# Reading the interface of a minibinder

The starting design is a 76-residue minibinder modelled against a secretion system C-terminal sorting domain-containing protein from an Ignavibacteriota bacterium.

Target sequence: MKNLITSVEQIDNIPVDFSLKQNYPNPFNPSTTIEYSIPSRNHVTLKVYDVLGKEVTTLVSDTKPSGNYQVSFDANNLSSGVYFYRIIAGNFQEVRKMILSK

Starting binder: GSVTRYLRLDGVVYEVRFREDEDGLYISARRVELDLEQDPVELDSEDEAIAVMMVMLDLSFEEARRLVREFLRLVR

This is the structural model for those sequences.
């Protein structure tokens, strides 16, 4: 398992922990990328909320194998302002703030 | 200022950290049984703090507002 294999990039890309990263660009207009990682198979939800705490969309709601993931968020139909995104994967959860600046 | 509180919500204990300085408000919440560090969310207003508490802890607006106002009273 710890031997060098033909796909070194696969080994280097296998995450050791759950993570939710800050979106980029931030502020954004009107699209941004959210990255997250899961070290094992989990059902993942990734949702976006407005400043009233109301869910505005679900970006991910699916069972995912271990890996590093990128998700695009397109806010063309939303107003400039502050939004939050939250991941839930098993017992892991995290929330981050992003700023839409049209 | 800074304050830490432990909240039991639906059988789960959360450590909630709330800080206010000249640059803004900062909130983090983690489940105590999970030894995971969590970056604070930087917020610019009471309204943002209420929203993030609703999202982090699955609270109603009224519950989150009451909690945020208690935290603000303690740190100011």
């Amino acid at each position: 398992m710890k031997n060098l294999i033909t796909s070194v990039e696969q080994i280097d890309n296998i995450p050791v922990d759950f993570s939710l990263k800050q979106n980029y660009p931030n502020p954004f207009n009107p699209s941004t990328t959210i990255e997250y990682s899961i070290p094992s198979r989990n059902h993942v939800t990734l949702k976006v909320y407005d400043v009233l705490g109301k869910e505005v969309t679900t970006l991910v709601s699916d069972t995912k194998p271990s890996g590093n993931y990128q998700v695009s968020f397109d806010a063309n139909n939303l107003s400039s302002g502050v939004y939050f995104y939250r991941i839930i994967a098993g017992n892991f959860q995290e929330v981050r703030k992003m700023i839409l600046s049209k | 200022g800074s304050v830490t509180r432990y909240l039991r919500l639906d059988g789960v204990v959360y450590e909630v950290r709330f800080r206010e300085d000249e640059d803004g408000l900062y909130i983090s919440a983690r489940r105590v049984e999970l030894d995971l560090e969590q970056d604070p969310v930087e917020l610019d207003s009471e309204d943002e703090a209420i929203a993030v508490m609703m999202v982090m802890l699955d609270l109603s607006f009224e519950e989150a507002r009451r909690l945020v106002r208690e935290f603000l009273r303690l740190v100011r």

The binder's first helix lies across the target's strands, with L43 from the neighbouring fourth strand joining A51 and V52 against target F84. Binder V55 rests on target Y49, R86 and V95, while E42 makes a backbone hydrogen bond to target K97. Salt bridges link binder D39 to target R96, D44 and E48 to target K97, and D58 to target R86.

All structures and effects on binding here are computed, and none has been tested experimentally. Each variant is built on the baseline, the best design so far, and its edits are kept only if predicted binding improves. Target residues are always labelled as such; the rest are the binder's.

## Variant 1

Q38M, L43F and E48W give a large predicted loss. No reliable bound arrangement emerges, so only the old contacts can guide us. Methionine lacks the amide with which Q38 can bond to the backbone of target Q93, tryptophan cannot form a salt bridge with target K97, and phenylalanine may crowd target F84.

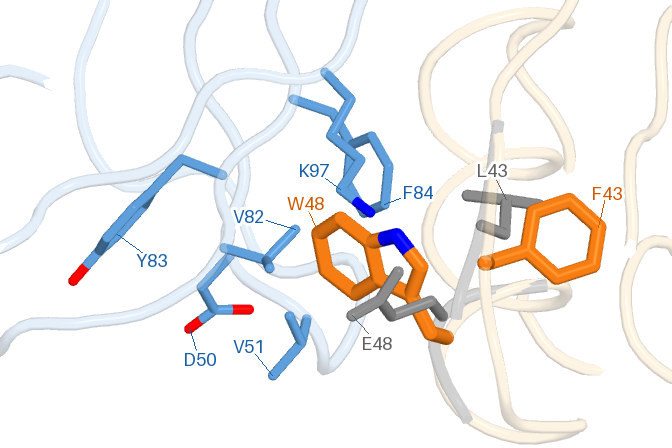
E48W and L43F laid onto the baseline pose near target V82, F84 and K97, with old side chains gray, new ones orange and target residues blue. The close-ups each come from a single predicted structure, whose polar contacts are dashed; the text goes by what most predictions agree on, which may be fewer bonds.

## Variant 2

With E42D and M56F, predicted binding is sharply reduced. D42 keeps the backbone bond to target K97. F56 still meets target V95, reaches target Q93 and makes a backbone bond to target R86, but V55 loses touch with target V95. The ring may disturb its neighbour's packing, though the contacts hardly explain so large a drop.

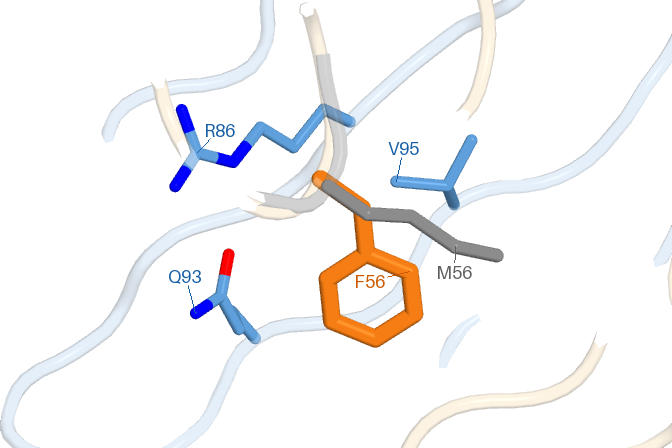
M56F beside target R86, Q93 and V95.

## Variant 3

L43Q, D44V and E48M are predicted to destabilize the complex greatly. The model cannot place this binder with confidence. Both acids that paired with target K97 are gone, and a polar amide replaces the leucine against target F84; either change could be costly.

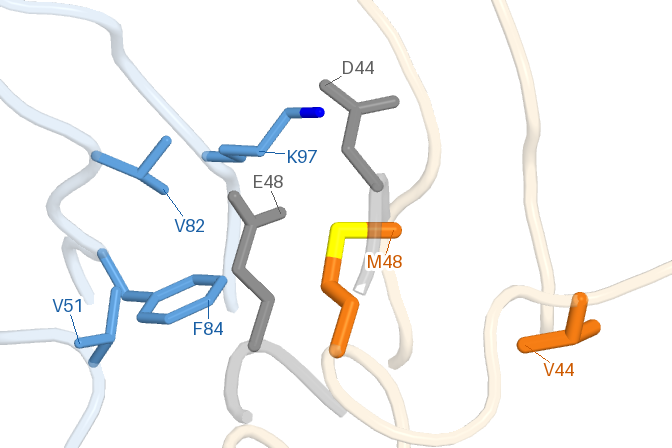
E48M and D44V with target V51, V82, F84 and K97.

## Variant 4

L36Q, D39E and V52A bring a predicted gain. Where leucine only grazed target F92, Q36 lies against target D17 and F18 and hydrogen-bonds to the latter's backbone. E39 gives up both the salt bridge to target R96 and the close approach to acidic target E94. The smaller A52 still meets target F84.

Elsewhere, A29 gains a backbone bond to target Q93, and R31 bonds to the backbone of target G90, although it nears the like charge of target R86. The new hydrogen bonds plausibly help, but no edit can be credited alone. All three enter the baseline.

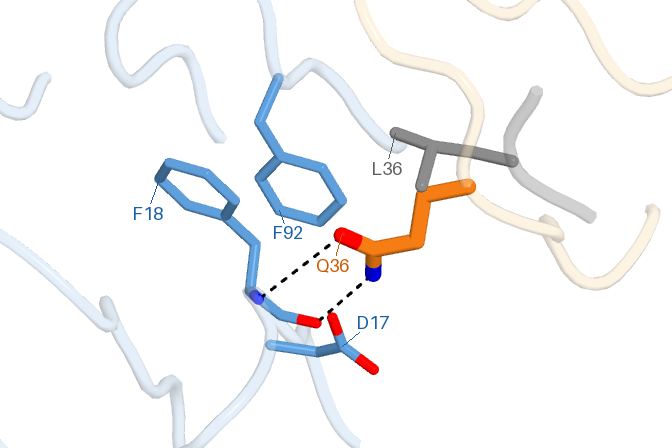
L36Q beside target D17, F18 and F92.

## Variant 5

Predicted binding is reduced by Q36P, E39D and E42R. P36 settles on target F92 and, having no side-chain amide, loses the bond to target F18. D39 regains the salt bridge to target R96, R42 keeps its backbone bond, and D35 bonds to the backbone of target Q93. These apparently cannot offset the accompanying loss of the A29 and R31 hydrogen bonds.

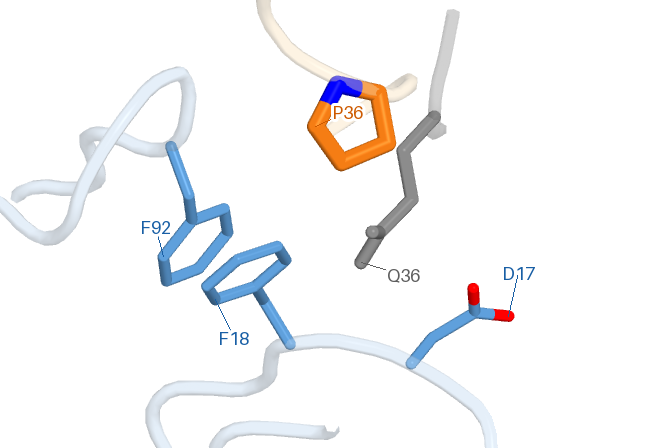
Q36P with target D17, F18 and F92.

## Variant 6

L43V, E48R and A51M produce a large predicted loss. No dependable pose is found. Arginine would put a positive charge where glutamate paired with target K97, valine shortens the reach toward target F84, and methionine may not fit where alanine met target V51.

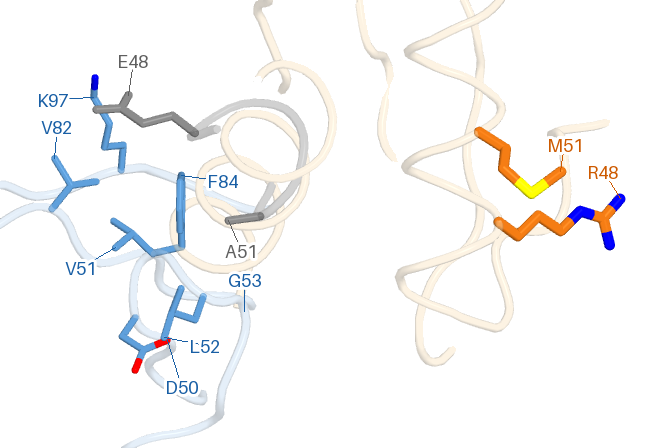
A51M and E48R laid onto the baseline pose near target V51, F84 and K97.

## Variant 7

For E33R and D58Q, predicted binding falls steeply. The binder's placement becomes uncertain. In the baseline, E33 hydrogen-bonds to target N91 and D58 pairs with target R86. Removing both acids and adding an arginine probably suits this region poorly, since R31 already sits near the positive charge of target R86.

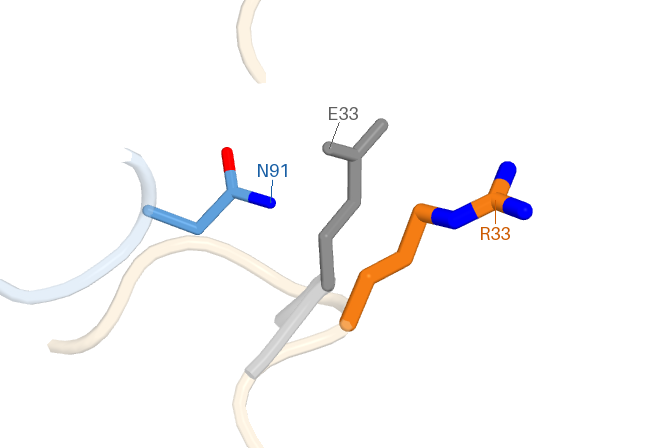
E33R beside target N91.

## Variant 8

Y14T, V41W and V55L are predicted to destabilize the complex severely. T14 no longer reaches target Q93. W41 spreads from target V95 onto target F84 and K97, while L55 picks up target F84 but loses its packing and backbone bond with target R86. The A29 and R31 hydrogen bonds also vanish. Extra bulk may be shifting the binder, so broader packing need not mean a better fit.

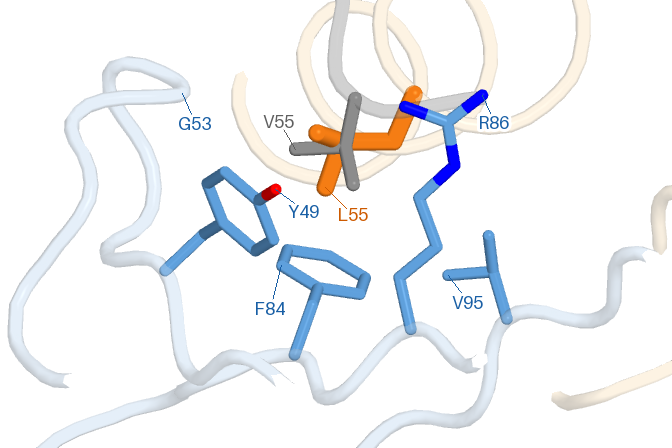
V55L among target Y49, G53, F84, R86 and V95.

## Variant 9

The pair R31Q and E33Y gives a predicted loss. Q31 only brushes target N91 and Q93 and drops the bond to target G90, while Y33 loses the hold that glutamate had on target N91. A29 loses its backbone bond, and L34 leaves target F18 and F92. Relieving the like-charge approach to target R86 seems too little compensation.

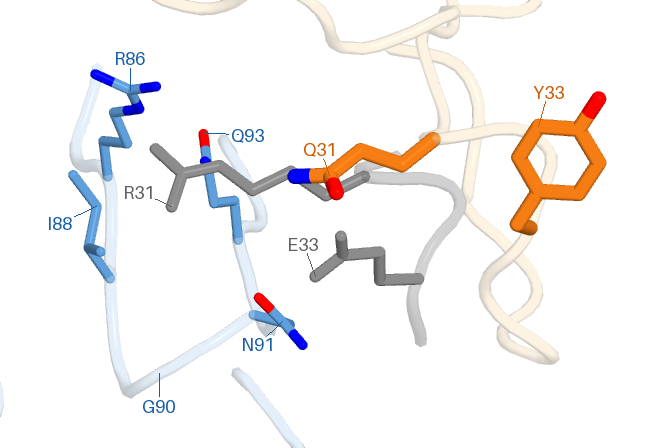
R31Q and E33Y near target R86, G90, N91 and Q93.

## Variant 10

With Q38P and F61R, predicted binding is improved. P38 gives up the hydrogen bond to target Q93 but stays against target E94. New backbone bonds join E39 to target E94 and M56 to target Q93, and E39 now packs against target R96. Proline restricts the backbone and may hold this loop in a helpful shape. R61 only skims target L52, though its share cannot be separated. Both edits join the baseline.

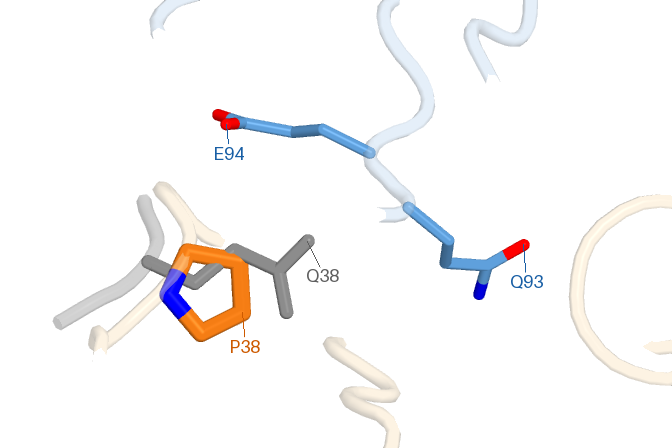
Q38P beside target Q93 and E94.

## Variant 11

D23E and E39R lead to a predicted loss. Position 23 has no lasting target contact in either form. R39 makes a salt bridge with target E94 in place of the backbone bond, and lies near positive target R96. The A29 and R31 hydrogen bonds disappear as well, so a new salt bridge alone is a poor guide to the outcome.

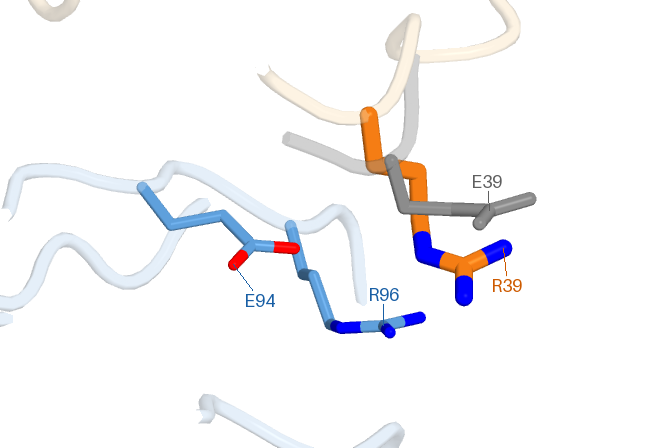
E39R with target E94 and R96.

## Variant 12

A51G and M53I leave predicted binding essentially unchanged. Alanine rested on target V51, whereas glycine only grazes target V51, G53 and F84. Position 53 stays clear of the target. The alanine methyl group appears dispensable, but the baseline stands.

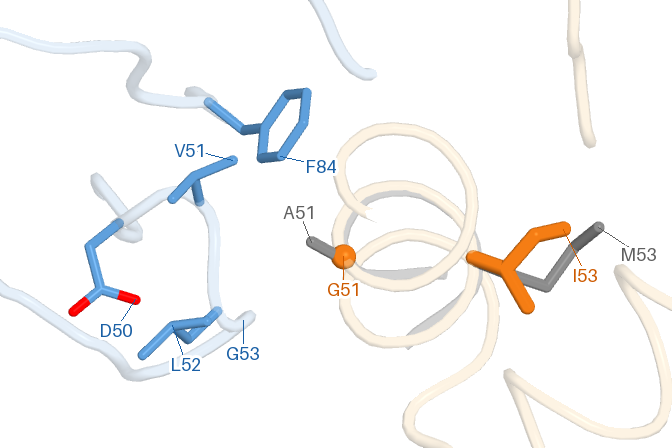
A51G and M53I near target V51, G53 and F84.

## Variant 13

L34V, E39R and A51G make little difference to predicted binding. V34 loses target F18 but keeps target N91 and F92, and G51 again makes only light contact. This time R39 retains the backbone bond to target E94, despite its nearness to target R96. R31 switches its hydrogen bond from target G90 to target N91, and A29 keeps its own. The trades seem to balance.

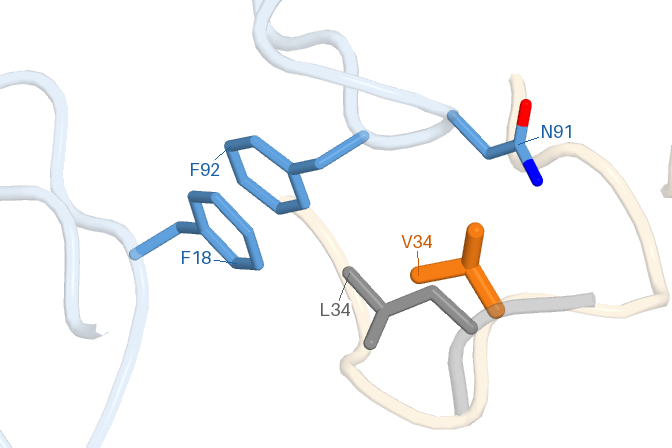
L34V beside target F18, N91 and F92.

## Variant 14

R30K, E39R and A51G are predicted to destabilize the complex. Position 30 makes no sustained target contact, and G51 touches only lightly. As in variant 11, R39 lacks the backbone bond to target E94, and the A29 and R31 hydrogen bonds go too. Since variant 13 tolerates both E39R and A51G, the loss seems to follow these bonds more than arginine or glycine as such.

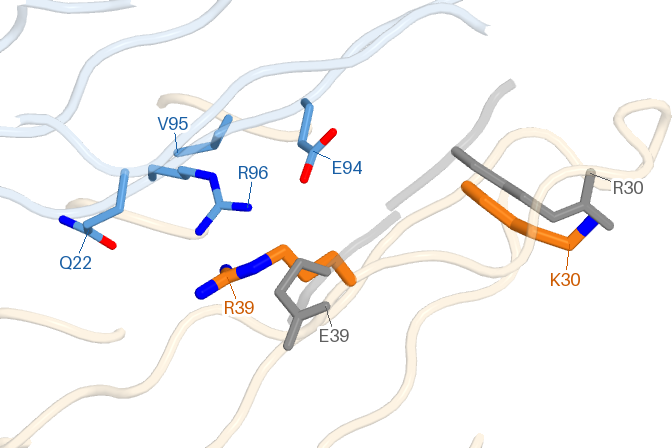
E39R and R30K with target Q22, E94, V95 and R96.

## Variant 15

A large predicted loss follows A51Q and V55E. The complex has no trustworthy pose. Glutamate would bring charge into valine's largely nonpolar seat against target Y49 and V95, a cost that nearby target R86 may not repay. Glutamine also adds bulk beside target V51.

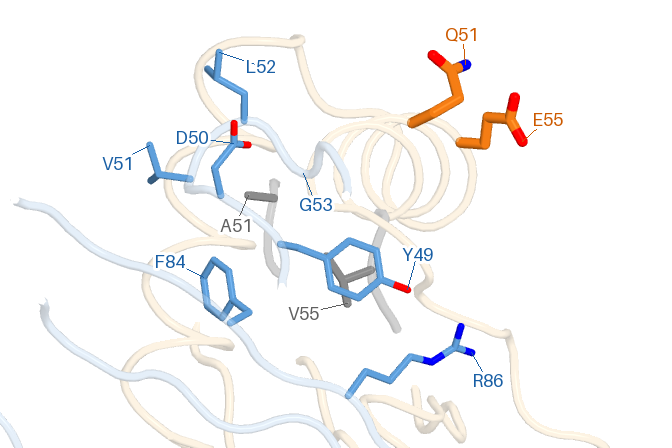
V55E and A51Q laid onto the baseline pose near target Y49, V51, F84 and R86.

## Variant 16

R31K, E33R and L34F reduce predicted binding heavily. The model settles on no convincing arrangement. All three original residues touched target N91. Lysine offers fewer hydrogen-bond donors than arginine, R33 reverses a charge, and F34 may be too large beside target F18 and F92.

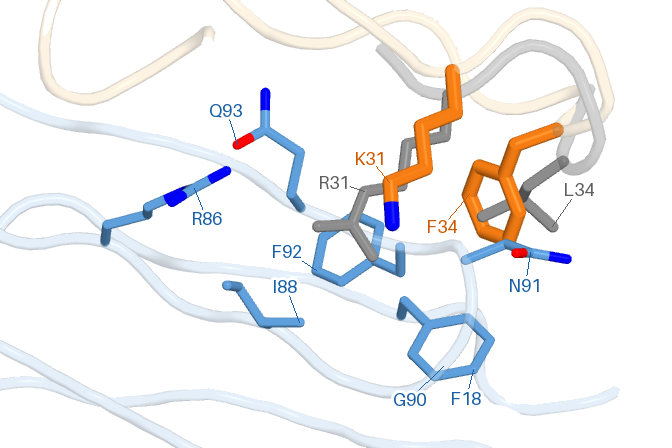
L34F and R31K near target F18, G90, N91 and F92.

## Variant 17

With A29Q, A51K and A52G, the predicted loss is large. Again the pose is unresolved. Longer side chains may crowd the A29 backbone bond to target Q93 and the close approach to target V51. Glycine removes the methyl group that met target F84 and tends to weaken helices.

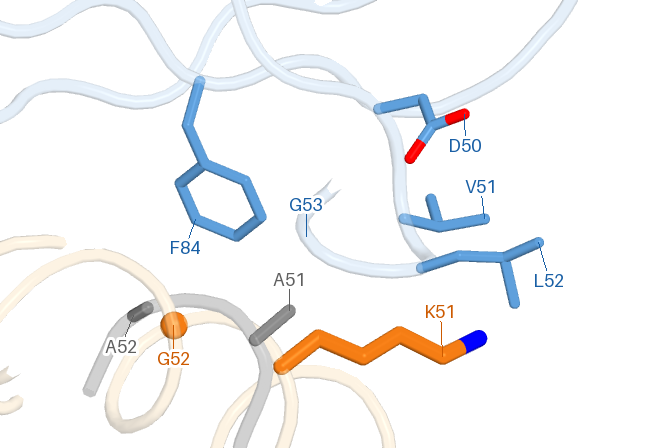
A51K and A52G near target V51, G53 and F84.

## Variant 18

E33Q, V41Q and A52F are predicted to destabilize the complex strongly. Q33 lets go of target N91. Q41 leaves nonpolar target F84 and V95 to lie against target R96 and bond to the backbone of target K97. F52 now covers target F84 and V95, but A29 loses its backbone bond, suggesting that the ring is a poor substitute for the original packing.

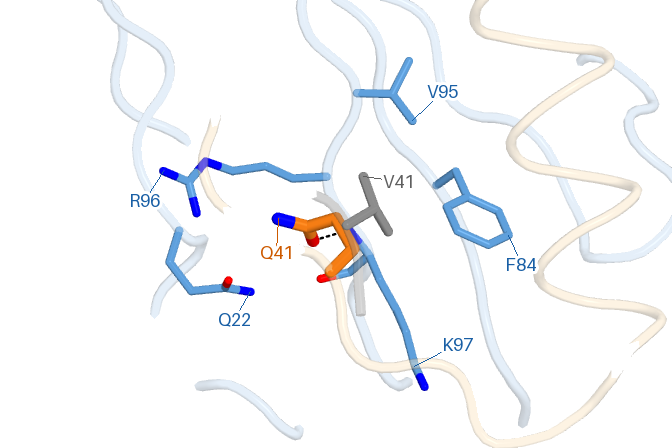
V41Q among target F84, V95, R96 and K97.

## Variant 19

Predicted binding is about the same with L34V and E39R. As in variant 13, V34 gives up target F18, R39 keeps the backbone bond to target E94, and R31 bonds to target N91. The two variants differ only by A51G, which supports reading that edit as neutral here.

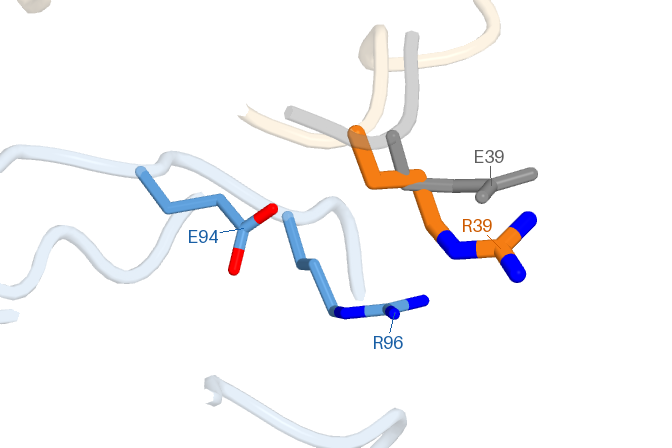
E39R beside target E94 and R96.

## The final design

The best design is variant 10, which carries L36Q, Q38P, D39E, V52A and F61R. Its predicted binding is improved over the start, and its interface is modelled with confidence.

Final binder: GSVTRYLRLDGVVYEVRFREDEDGLYISARRVELDQEPEPVELDSEDEAIAAMMVMLDLSREEARRLVREFLRLVR

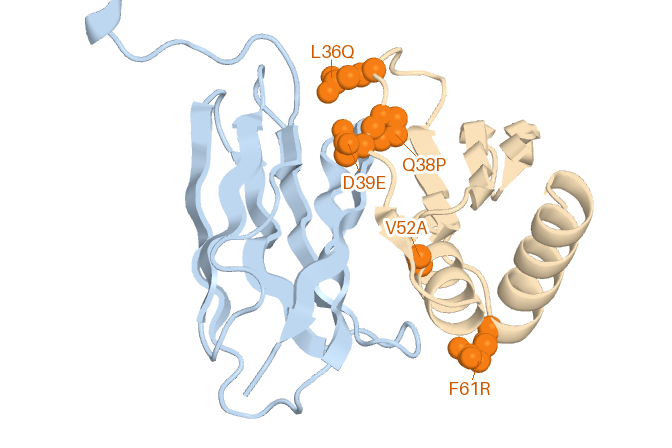
The whole final complex, with the target pale blue, the binder pale orange and side chains that differ from the start as orange spheres.

## What this target wants

The predictions favor a compact nonpolar core: V41, L43 and A52 against target F84, V55 against target Y49 and V95, and M56 against target V95. Position 51 suits alanine or glycine. Around this core they favor acids, with D44 and E48 facing target K97 and D58 facing target R86.

They also favor backbone hydrogen bonds along the target strand, from A29 and M56 to target Q93, E39 to target E94 and E42 to target K97. Every variant seen to lose the A29 bond has reduced predicted binding. Near the target's loops, the preferred set is R31 and E33 at target N91, leucine or valine at 34, and Q36 bonding to target F18, with proline at 38. A salt bridge from position 39 appears unnecessary.

The models argue against bulky or polar replacements in the core, long side chains at 51, and removing the acids that face target K97 and R86. Because edits were made in groups, these preferences are inferences from recurring patterns.